# Designing a minibinder against the DUF3783 domain-containing protein from Thermococci

The target is the DUF3783 domain-containing protein from Thermococci.

Target sequence: MGGRVLVVGFMPDEVEKLRKALSVPVFEVPEYCRDWAVSEVVDKAAELSGSSYWHLRKFVIMHAVDNETLKEVIRSVKSLNLGRVIFATTTGTSLTWKLEDLLNELMAEDEYFKAARWAREEAKKRKGPFLDIGKK

Starting binder: QPADRPPFRIEPLDDPATVDAEIIEDIRRYAEEKQRENPDIYVVIFIVVPDDDGEIEYVISLLNPEEAAEFLAQ

Predicted complex (target, then binder):
Amino acid sequence: MGGRVLVVGFMPDEVEKLRKALSVPVFEVPEYCRDWAVSEVVDKAAELSGSSYWHLRKFVIMHAVDNETLKEVIRSVKSLNLGRVIFATTTGTSLTWKLEDLLNELMAEDEYFKAARWAREEAKKRKGPFLDIGKK
Amino acid sequence: QPADRPPFRIEPLDDPATVDAEIIEDIRRYAEEKQRENPDIYVVIFIVVPDDDGEIEYVISLLNPEEAAEFLAQ
């Protein structure tokens, strides 16, 4: 069983671009999978029908890909300029979760890291040489 | 000694020079905070930095301690 990619949050034309760019099979995950175990979504990926475009965020969830393929997927997705995408892998742990619980956790992790890093970058700008107040 | 080894792995997408000490420290702090909040689940982060923008891409893998130990031993 080779590697595969599950996608959520992409419009149909964006999914078509992903399929052309990626060397692994791409499967849209429809909303009725929200409360399925992730393992069930993976196992039935080829039988799913419906659009992935039911979530505000874009997810690329990689199943059973090696490190070279993982990097290749990231390069290809970024080259399509589809906005911010959350990249994740499946694990023995996450395969047992409900899909919507995994998506919520991935989104929370992404928002937390991004916000923390942004706050540090803003703090550095404010510590710059700001000595001009007294000129007037 | 689980307290000594935050479960993360950092890799450049292409150029190792794009992974600097500030990025490593940001990821370390994040991983330590998440491990402290939920010691039974680890977040493994790959750093994938595009060469021109300095943006951080990362891959979220949710691992239990046993899975994390195996992953990091590679």

Structures and outcomes alike are computed: each effect is read from a structure prediction model's view of the interface, and no experiment has confirmed any of them.

## Y58R and N64D

The first mutant carries two substitutions in the binder. Y58, on strand 3, packs against the target's F113, an aromatic residue on a helix. N64, in the loop that follows, only just reaches the target's T93. Y58R swaps an aromatic ring for a long positive chain, and N64D adds a negative charge.

The pair is predicted to be strongly deleterious, so the incumbent stays. The model no longer places the binder with any confidence, which leaves no new contacts to read. Losing an aromatic partner for F113 may contribute, but the two substitutions are not separated.

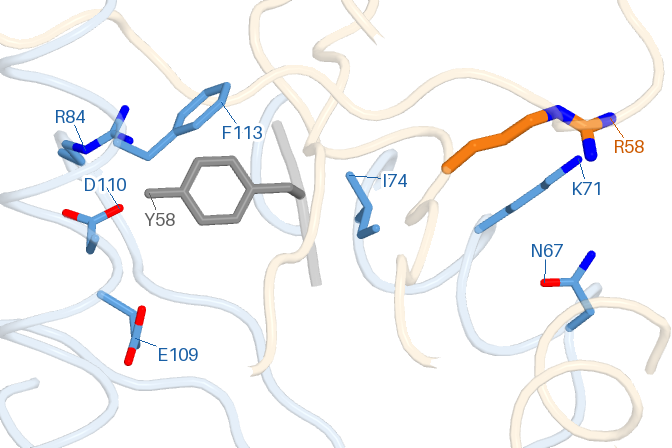
Y58R laid onto the earlier design's pose, with the old side chain in gray, the new one in orange and target residues including F113, E109 and I74 in blue. Only one of the repeated predictions is pictured each time, with dashes for its possible hydrogen bonds; only those that persist from model to model count as bonds in the text.

## E11Y and L62V

E11, on the binder's strand 1, forms a salt bridge with the target's K71. L62, on strand 3, gives a backbone H-bond to the target's T91. E11Y removes a negative charge, while L62V only trims a hydrophobic side chain.

This mutant is expected to be a weaker binder than the incumbent, which is kept. Y11 has no salt bridge and makes only marginal contact with the target's N67. V62 keeps the backbone H-bond to T91, and the binder's E57 now also packs on F87. The lost charge pairing with K71 is a plausible reason, though L62V could also contribute.

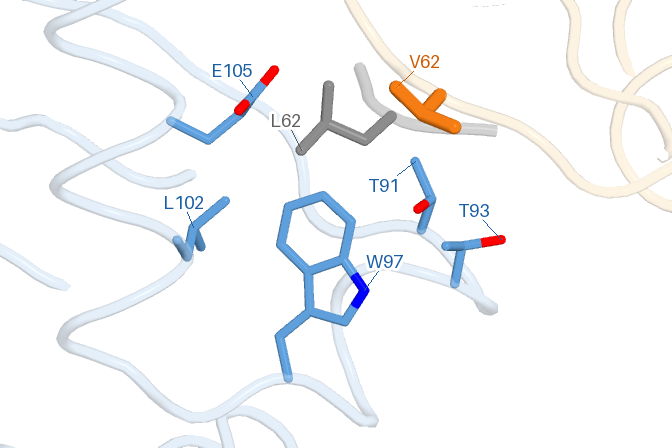
L62V, shown with the target's T91, T93, W97, L102 and E105.

## E11Y and K34R

E11Y appears again, giving up the same salt bridge with the target's K71. Its partner is now K34R, on helix 1 of the binder, where K34 has no steady contact with the target. Both K and R are positively charged.

The combination is predicted to destabilize the complex, and the incumbent is unchanged. Y11 packs on the target's N67, and R34 gains a salt bridge with the target's E105. That new ion pair evidently does not make up for the rest. The loss of the E11 charge next to K71 is again a reasonable suspect, not a proven one.

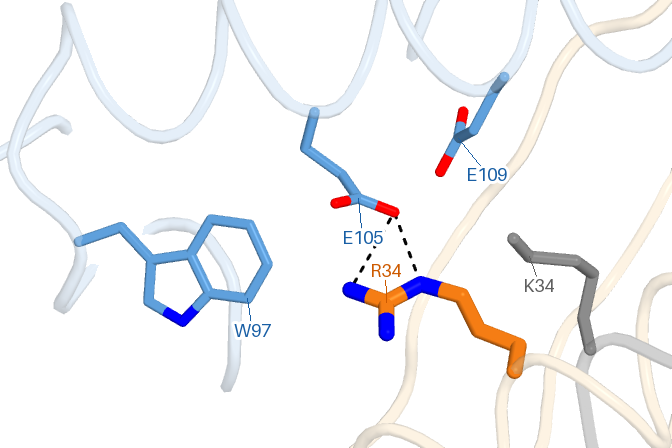
K34R, shown with the target's W97, E105 and E109.

## L13M

L13 sits in a binder loop, packing on the target's K71 and R75 and giving a backbone H-bond to R75. L13M is a single substitution that keeps the side chain hydrophobic but makes it longer and more flexible.

It is predicted to be deleterious, so L13 remains. M13 still packs on K71, but both the packing on R75 and the backbone H-bond to R75 are gone. The likely reason is that M13 does not hold this loop against the target's helix as L13 does.

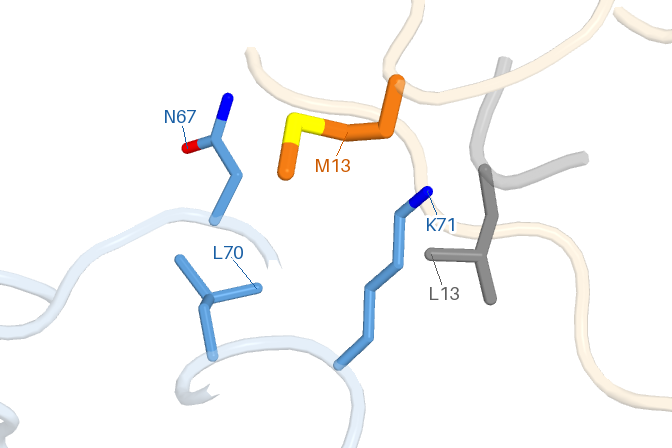
L13M, with the old binder laid onto the new pose and the target's N67, L70 and K71 drawn.

## K34I and E67A

K34, on helix 1, has no steady target contact in the incumbent. E67, on helix 2, packs on the target's G92 and its side chain H-bonds to that residue's backbone. K34I replaces a charge with a hydrophobic side chain, and E67A cuts E67 back to a methyl group.

The model expects a much weaker binder, and the incumbent stands. No reliable placement remains, so there are no contacts to compare. A67 cannot make the side-chain H-bond to G92, which may matter here, but K34I could be equally responsible.

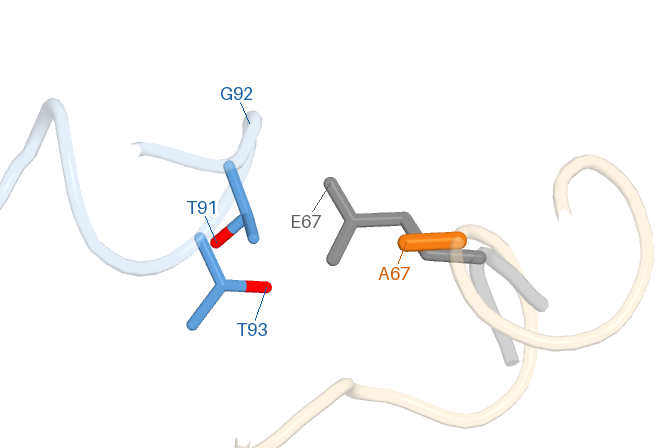
E67A laid onto the earlier design's pose, with the target's T91, G92 and T93.

## L13P, I56K and E57F

Three binder positions change together. L13 packs on the target's K71 and R75 and H-bonds to R75 through its backbone. I56, in a loop, packs on the target's R117. E57, on strand 3, packs on K78 and forms a salt bridge with it. The substitutions bring in a proline, a positive charge and an aromatic ring.

Together they are predicted to destabilize the complex severely, leaving the incumbent in place. The predicted binding pose is lost. I56K puts a positive charge where the incumbent meets R117, and E57F removes the negative partner of K78, so charge is a sensible suspicion, but no single substitution can be blamed.

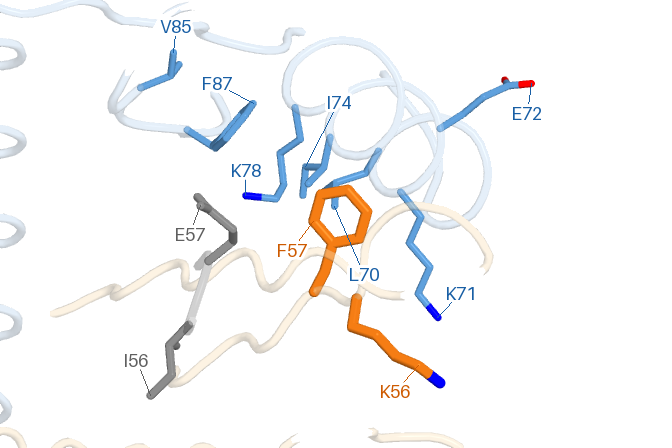
E57F and I56K laid onto the earlier design's pose, with target residues including K71, I74, K78 and F87.

## D26Y

D26, on helix 1 of the binder, packs on the target's F113 and forms a salt bridge with R120. D26Y exchanges the small acid for a large aromatic residue.

The predicted effect is neutral: the mutant ranks about level with the incumbent, which is retained. Y26 packs on the target's A116 instead. Elsewhere, the binder's E55 gains a salt bridge with R117, while E22 loses its salt bridge with K124 and P50 stops packing on K78. These gains and losses may roughly cancel.

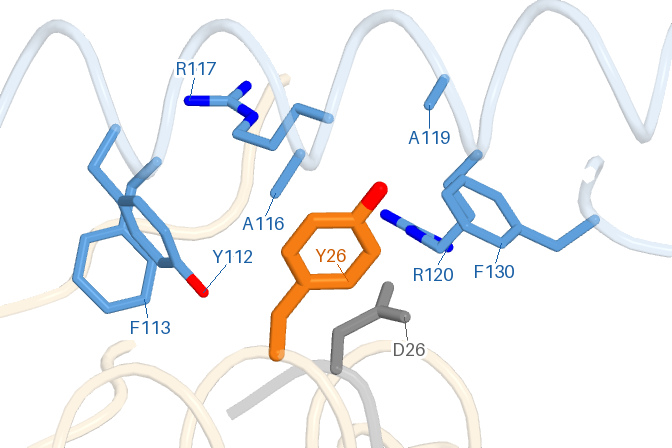
D26Y, shown with target residues including Y112, F113, A116, R117 and R120.

## L13G

Here L13 is changed alone again, this time to glycine, which has no side chain. The incumbent's L13 packs on the target's K71 and R75 and gives a backbone H-bond to R75.

The mutant is expected to be a weaker binder, and the incumbent keeps its leucine. G13 gives a backbone H-bond to K71 but packs on nothing. Several neighbors gain contacts: D26 packs on A116, V48 packs on K71, and V49 gives a backbone H-bond to R75. The missing hydrophobic side chain is the likeliest reason these gains are not enough.

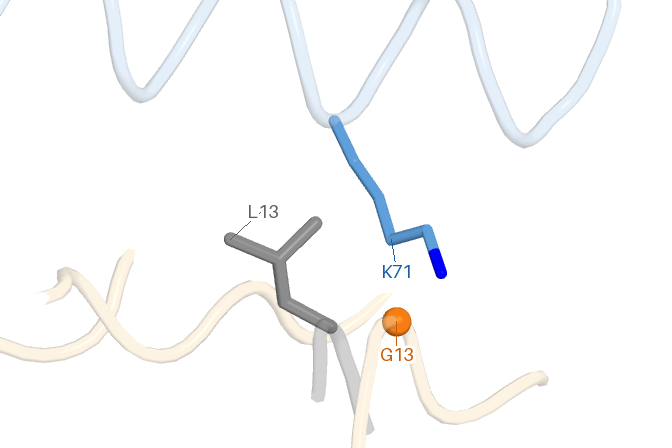
L13G, with the old binder laid onto the new pose and the target's K71 drawn.

## E22F and R29Q

Both substitutions lie on the binder's helix 1. E22 forms a salt bridge with the target's K124 but also sits near E121, a like charge. R29 is close to R120, another like charge. E22F and R29Q therefore remove one charge each.

The result is predicted to be strongly deleterious, and the incumbent is not replaced. The binder adopts a different pose in which neither F22 nor Q29 touches the target steadily. Losing the acid at position 22, near positive target residues, may be part of the cause, but the pair cannot be untangled.

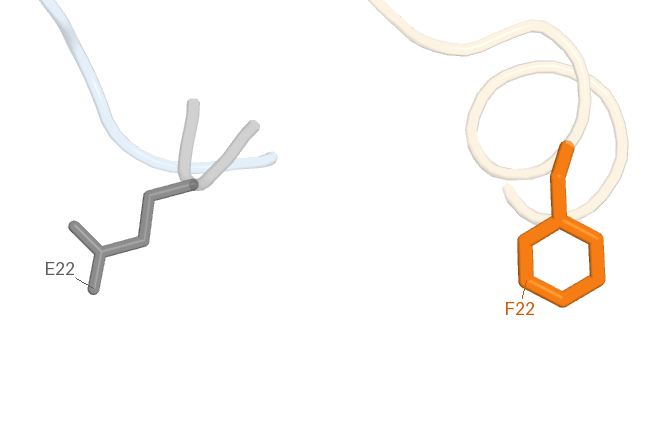
E22F, with the old binder laid onto the new pose and no target residue close enough to be drawn.

## I23Y

I23, on helix 1, only grazes the target's R117. I23Y replaces this aliphatic side chain with a larger aromatic one that carries a hydroxyl group.

The substitution is predicted to be deleterious, so I23 stays. Yet Y23 gains an H-bond to R117, and the only listed loss is the unfavorable closeness of the binder's E22 to E121. The contacts do not explain the outcome.

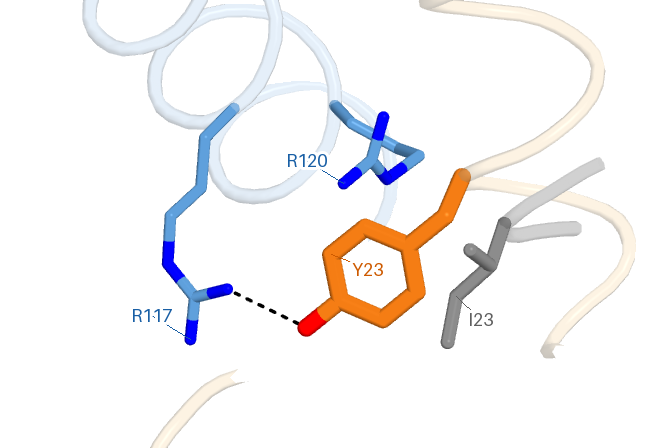
I23Y, shown with the target's R117 and R120.

## E11L and V48E

E11 forms its salt bridge with the target's K71, and V48, on strand 2, packs on I74. E11L turns an acid into a hydrophobic residue; V48E does the reverse.

This mutant, too, is predicted to destabilize the complex, and the incumbent remains. L11 barely reaches N67, while E48 packs on K78 and no longer on I74. E57 gains packing on F87, and P50 loses its packing on K78. The swap takes a charge away from K71 and a hydrophobic side chain away from I74, and either loss could account for the result.

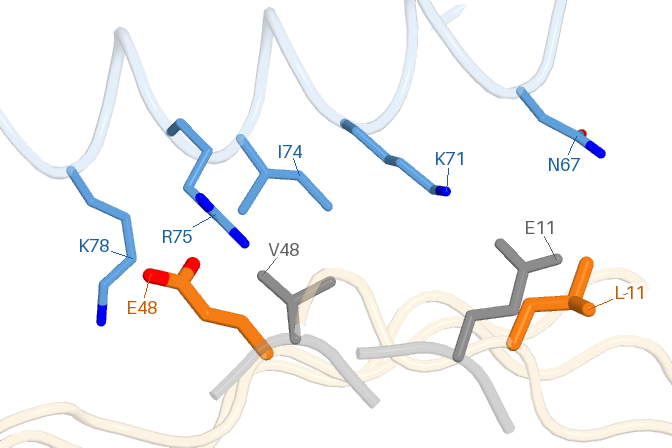
V48E and E11L, shown with the target's N67, K71, I74, R75 and K78.

## L13Y and P50D

L13 packs on the target's K71 and R75 with a backbone H-bond to R75, and P50, in another loop, packs on K78. L13Y brings an aromatic ring and a hydroxyl group, and P50D a negative charge.

The model expects weaker binding, leaving the incumbent as it was. On paper the contacts look richer: Y13 packs on K71 and R75 and H-bonds to R75, while D50 packs on K78 and forms a salt bridge with it. Nothing in these contacts accounts for the decline, a reminder that adding polar contacts does not guarantee a better interface.

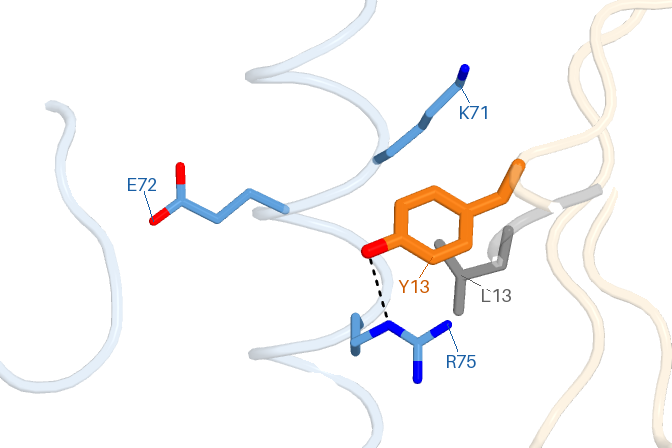
L13Y, shown with the target's K71, E72 and R75.

## Y30F and I45V

Y30, on helix 1, packs on the target's E109, Y112 and F113 and H-bonds to E109. I45, on strand 2, has no steady target contact. Y30F removes only a hydroxyl group, and I45V trims an aliphatic side chain.

This mutant is predicted to be beneficial and becomes the new incumbent. F30 keeps all the packing, loses the H-bond to E109 and gains a backbone H-bond to Y112. L13 now also packs on L70 and gives a backbone H-bond to K71, and D26 gives one to Y112. A purely hydrophobic ring may suit this aromatic site better, although I45V shares the credit.

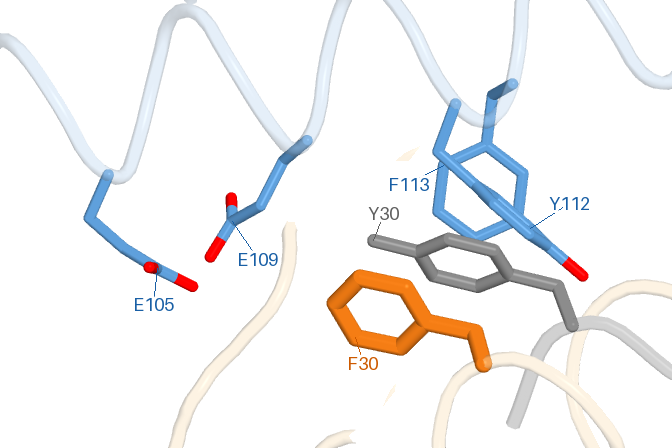
Y30F, shown with the target's E105, E109, Y112 and F113.

## L63V

From the new incumbent, L63V shortens a strand 3 side chain that packs on the target's T91.

It is predicted to be deleterious, and L63 is kept. V63 still packs on T91, but the whole pose shifts. L13 loses its packing on N67 and L70 and moves its backbone H-bond from K71 to R75, while E11 regains a salt bridge with K71 and P12 a backbone H-bond to it. The smaller side chain may support this edge of the interface less well.

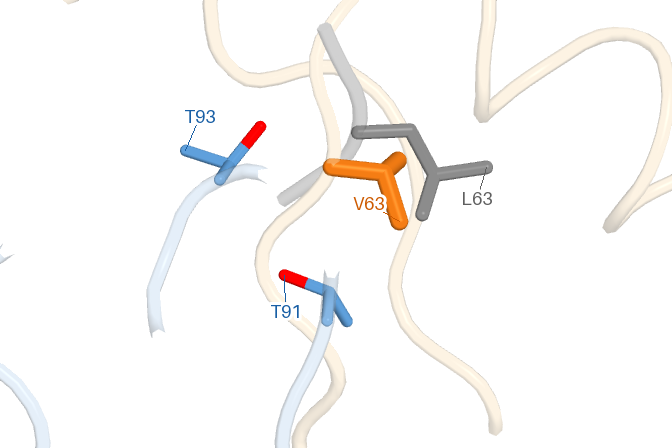
L63V, shown with the target's T91 and T93.

## F30Y and I56V

F30 packs on the target's E109, Y112 and F113 and gives a backbone H-bond to Y112. I56 gives a backbone H-bond to R117. F30Y restores the hydroxyl group, and I56V trims an aliphatic side chain.

The pair is expected to bind more weakly than the incumbent, which therefore holds. Y30 recovers its H-bond to E109 and keeps its packing, but the backbone H-bonds from positions 30 and 26 to Y112 disappear. V56 has only faint contact with R84 and R117, and L13 no longer packs on N67 and L70. The side-chain H-bond to E109 seems worth less than what is lost, though I56V clouds the comparison.

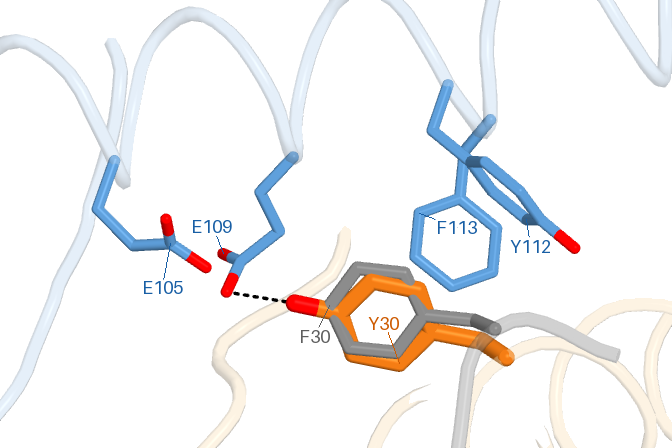
F30Y, shown with the target's E105, E109, Y112 and F113.

## L13G, F46Y and E67D

In the incumbent, L13 packs on the target's N67, L70 and K71 and gives a backbone H-bond to K71. F46, on strand 2, packs on L70. The side chain of E67 H-bonds to T93 and to the backbone of G92 and T93, and it packs on G92. The substitutions remove one side chain, add a hydroxyl group to another and shorten the third.

The mutant is predicted to be strongly deleterious, and the incumbent survives. No dependable pose emerges. L13G, already unfavorable alone in the earlier background, is a likely contributor, but the shares of F46Y and E67D stay unknown.

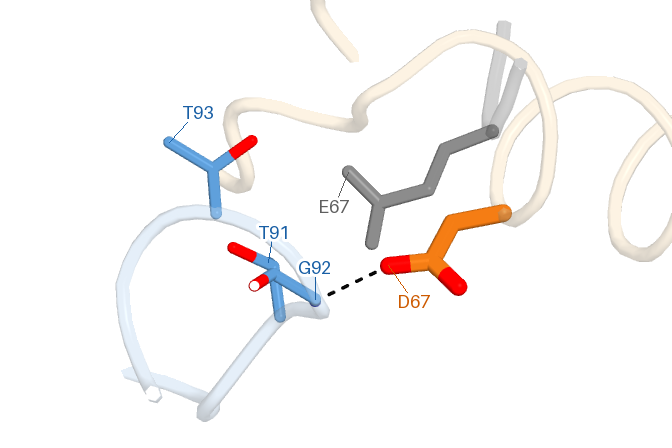
E67D, shown with the target's T91, G92 and T93.

## I60V

I60, on strand 3, packs on the target's E109 and F113. I60V removes one carbon while keeping the side chain aliphatic and branched.

This single substitution is predicted to stabilize the complex, so it is carried forward in the new incumbent. V60 packs on E109 but no longer on F113. L62 gains packing on W97, while F30 loses its backbone H-bond to Y112 and E67 its packing on G92. The smaller side chain may let strand 3 settle better, but the mixed contacts do not establish that.

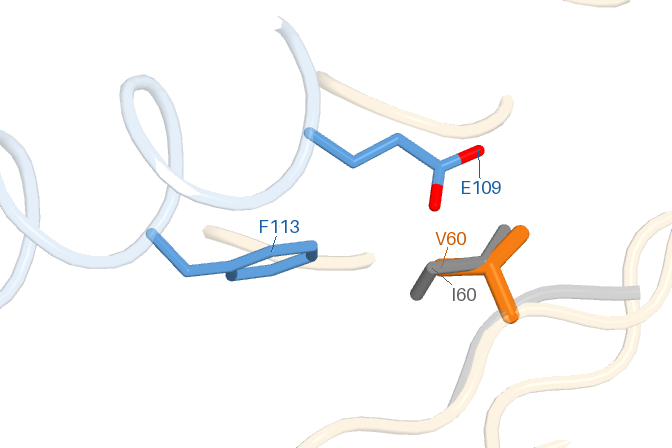
I60V, shown with the target's E109 and F113.

## E22D, E57I and S61Q

E22 packs on the target's R120 and forms a salt bridge with it. E57 packs on I74, K78 and F87, with salt bridges to K78 and R84. S61, on strand 3, scarcely touches T89 and T91. E22D shortens an acid, E57I replaces an acid with an aliphatic side chain, and S61Q lengthens a polar one.

Together they are predicted to be beneficial, and this mutant takes over as the incumbent. D22 keeps both contacts with R120. I57 gives up the salt bridges but still packs on I74 and F87, and Q61 gains an H-bond to T89 and packing on T91. P50 also packs on R75 and gives it a backbone H-bond, while F46 stops packing on L70. Better matching of hydrophobic and polar surfaces is a fair inference, but the three effects are not separated.

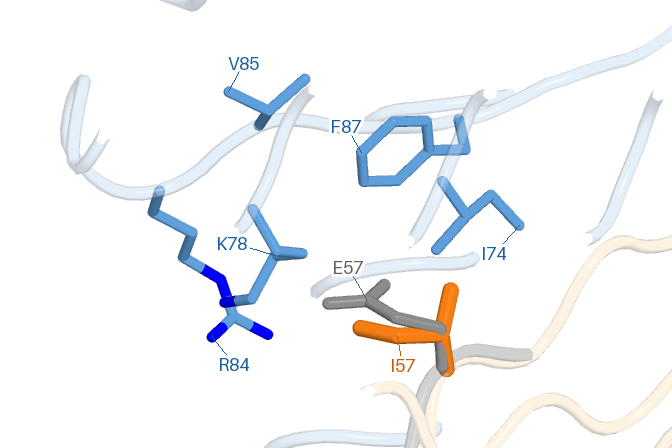
E57I, shown with the target's I74, K78, R84, V85 and F87.

## The best design

The last incumbent is the best overall, predicted to be a far stronger binder than the starting design. It carries E22D, Y30F, I45V, E57I, I60V and S61Q.

Final binder: QPADRPPFRIEPLDDPATVDADIIEDIRRFAEEKQRENPDIYVVVFIVVPDDDGEIIYVVQLLNPEEAAEFLAQ

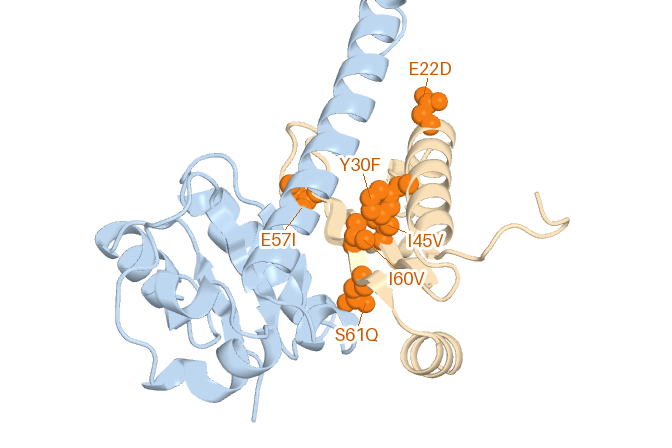
The whole final complex, with the target in pale blue, the binder in pale orange and the side chains that differ from the start as orange spheres.

## What this target wants from a binder

The predictions favor a leucine at position 13, where it packs on the target's N67, L70 and K71. Methionine and glycine are each unfavorable there alone, and tyrosine and proline do no better in combinations. Near the target's F113, they favor aromatic residues at 30 and 58. At 30, phenylalanine looks preferable to tyrosine in both directions of the swap, though always with a second substitution present.

On strand 3, valine at 60 and leucine at 63 are supported by single substitutions: trimming helps at one position and hurts at the other. Isoleucine at 57, facing I74 and F87, and glutamine at 61, facing T89 and T91, belong to a favorable trio, so their separate worth is unknown. Valine at 48 also suits I74, with only combined evidence against glutamate.

For charge, an acid at 22 fits the target's R120, and glutamate at 67 fits the G92 and T93 loop; both rest on combined substitutions. Position 26 tolerates either aspartate or tyrosine. Every replacement of E11 comes with a predicted loss, but always alongside another substitution, and the final model shows no salt bridge from E11 to K71, so its role remains open.

The predictions advise against trading the hydrophobic contacts at 13 and 48 for polar ones, and against judging a substitution by its new contacts alone. I23Y gains an H-bond and is still predicted to be worse, while E57I gives up salt bridges within a mutant predicted to be better.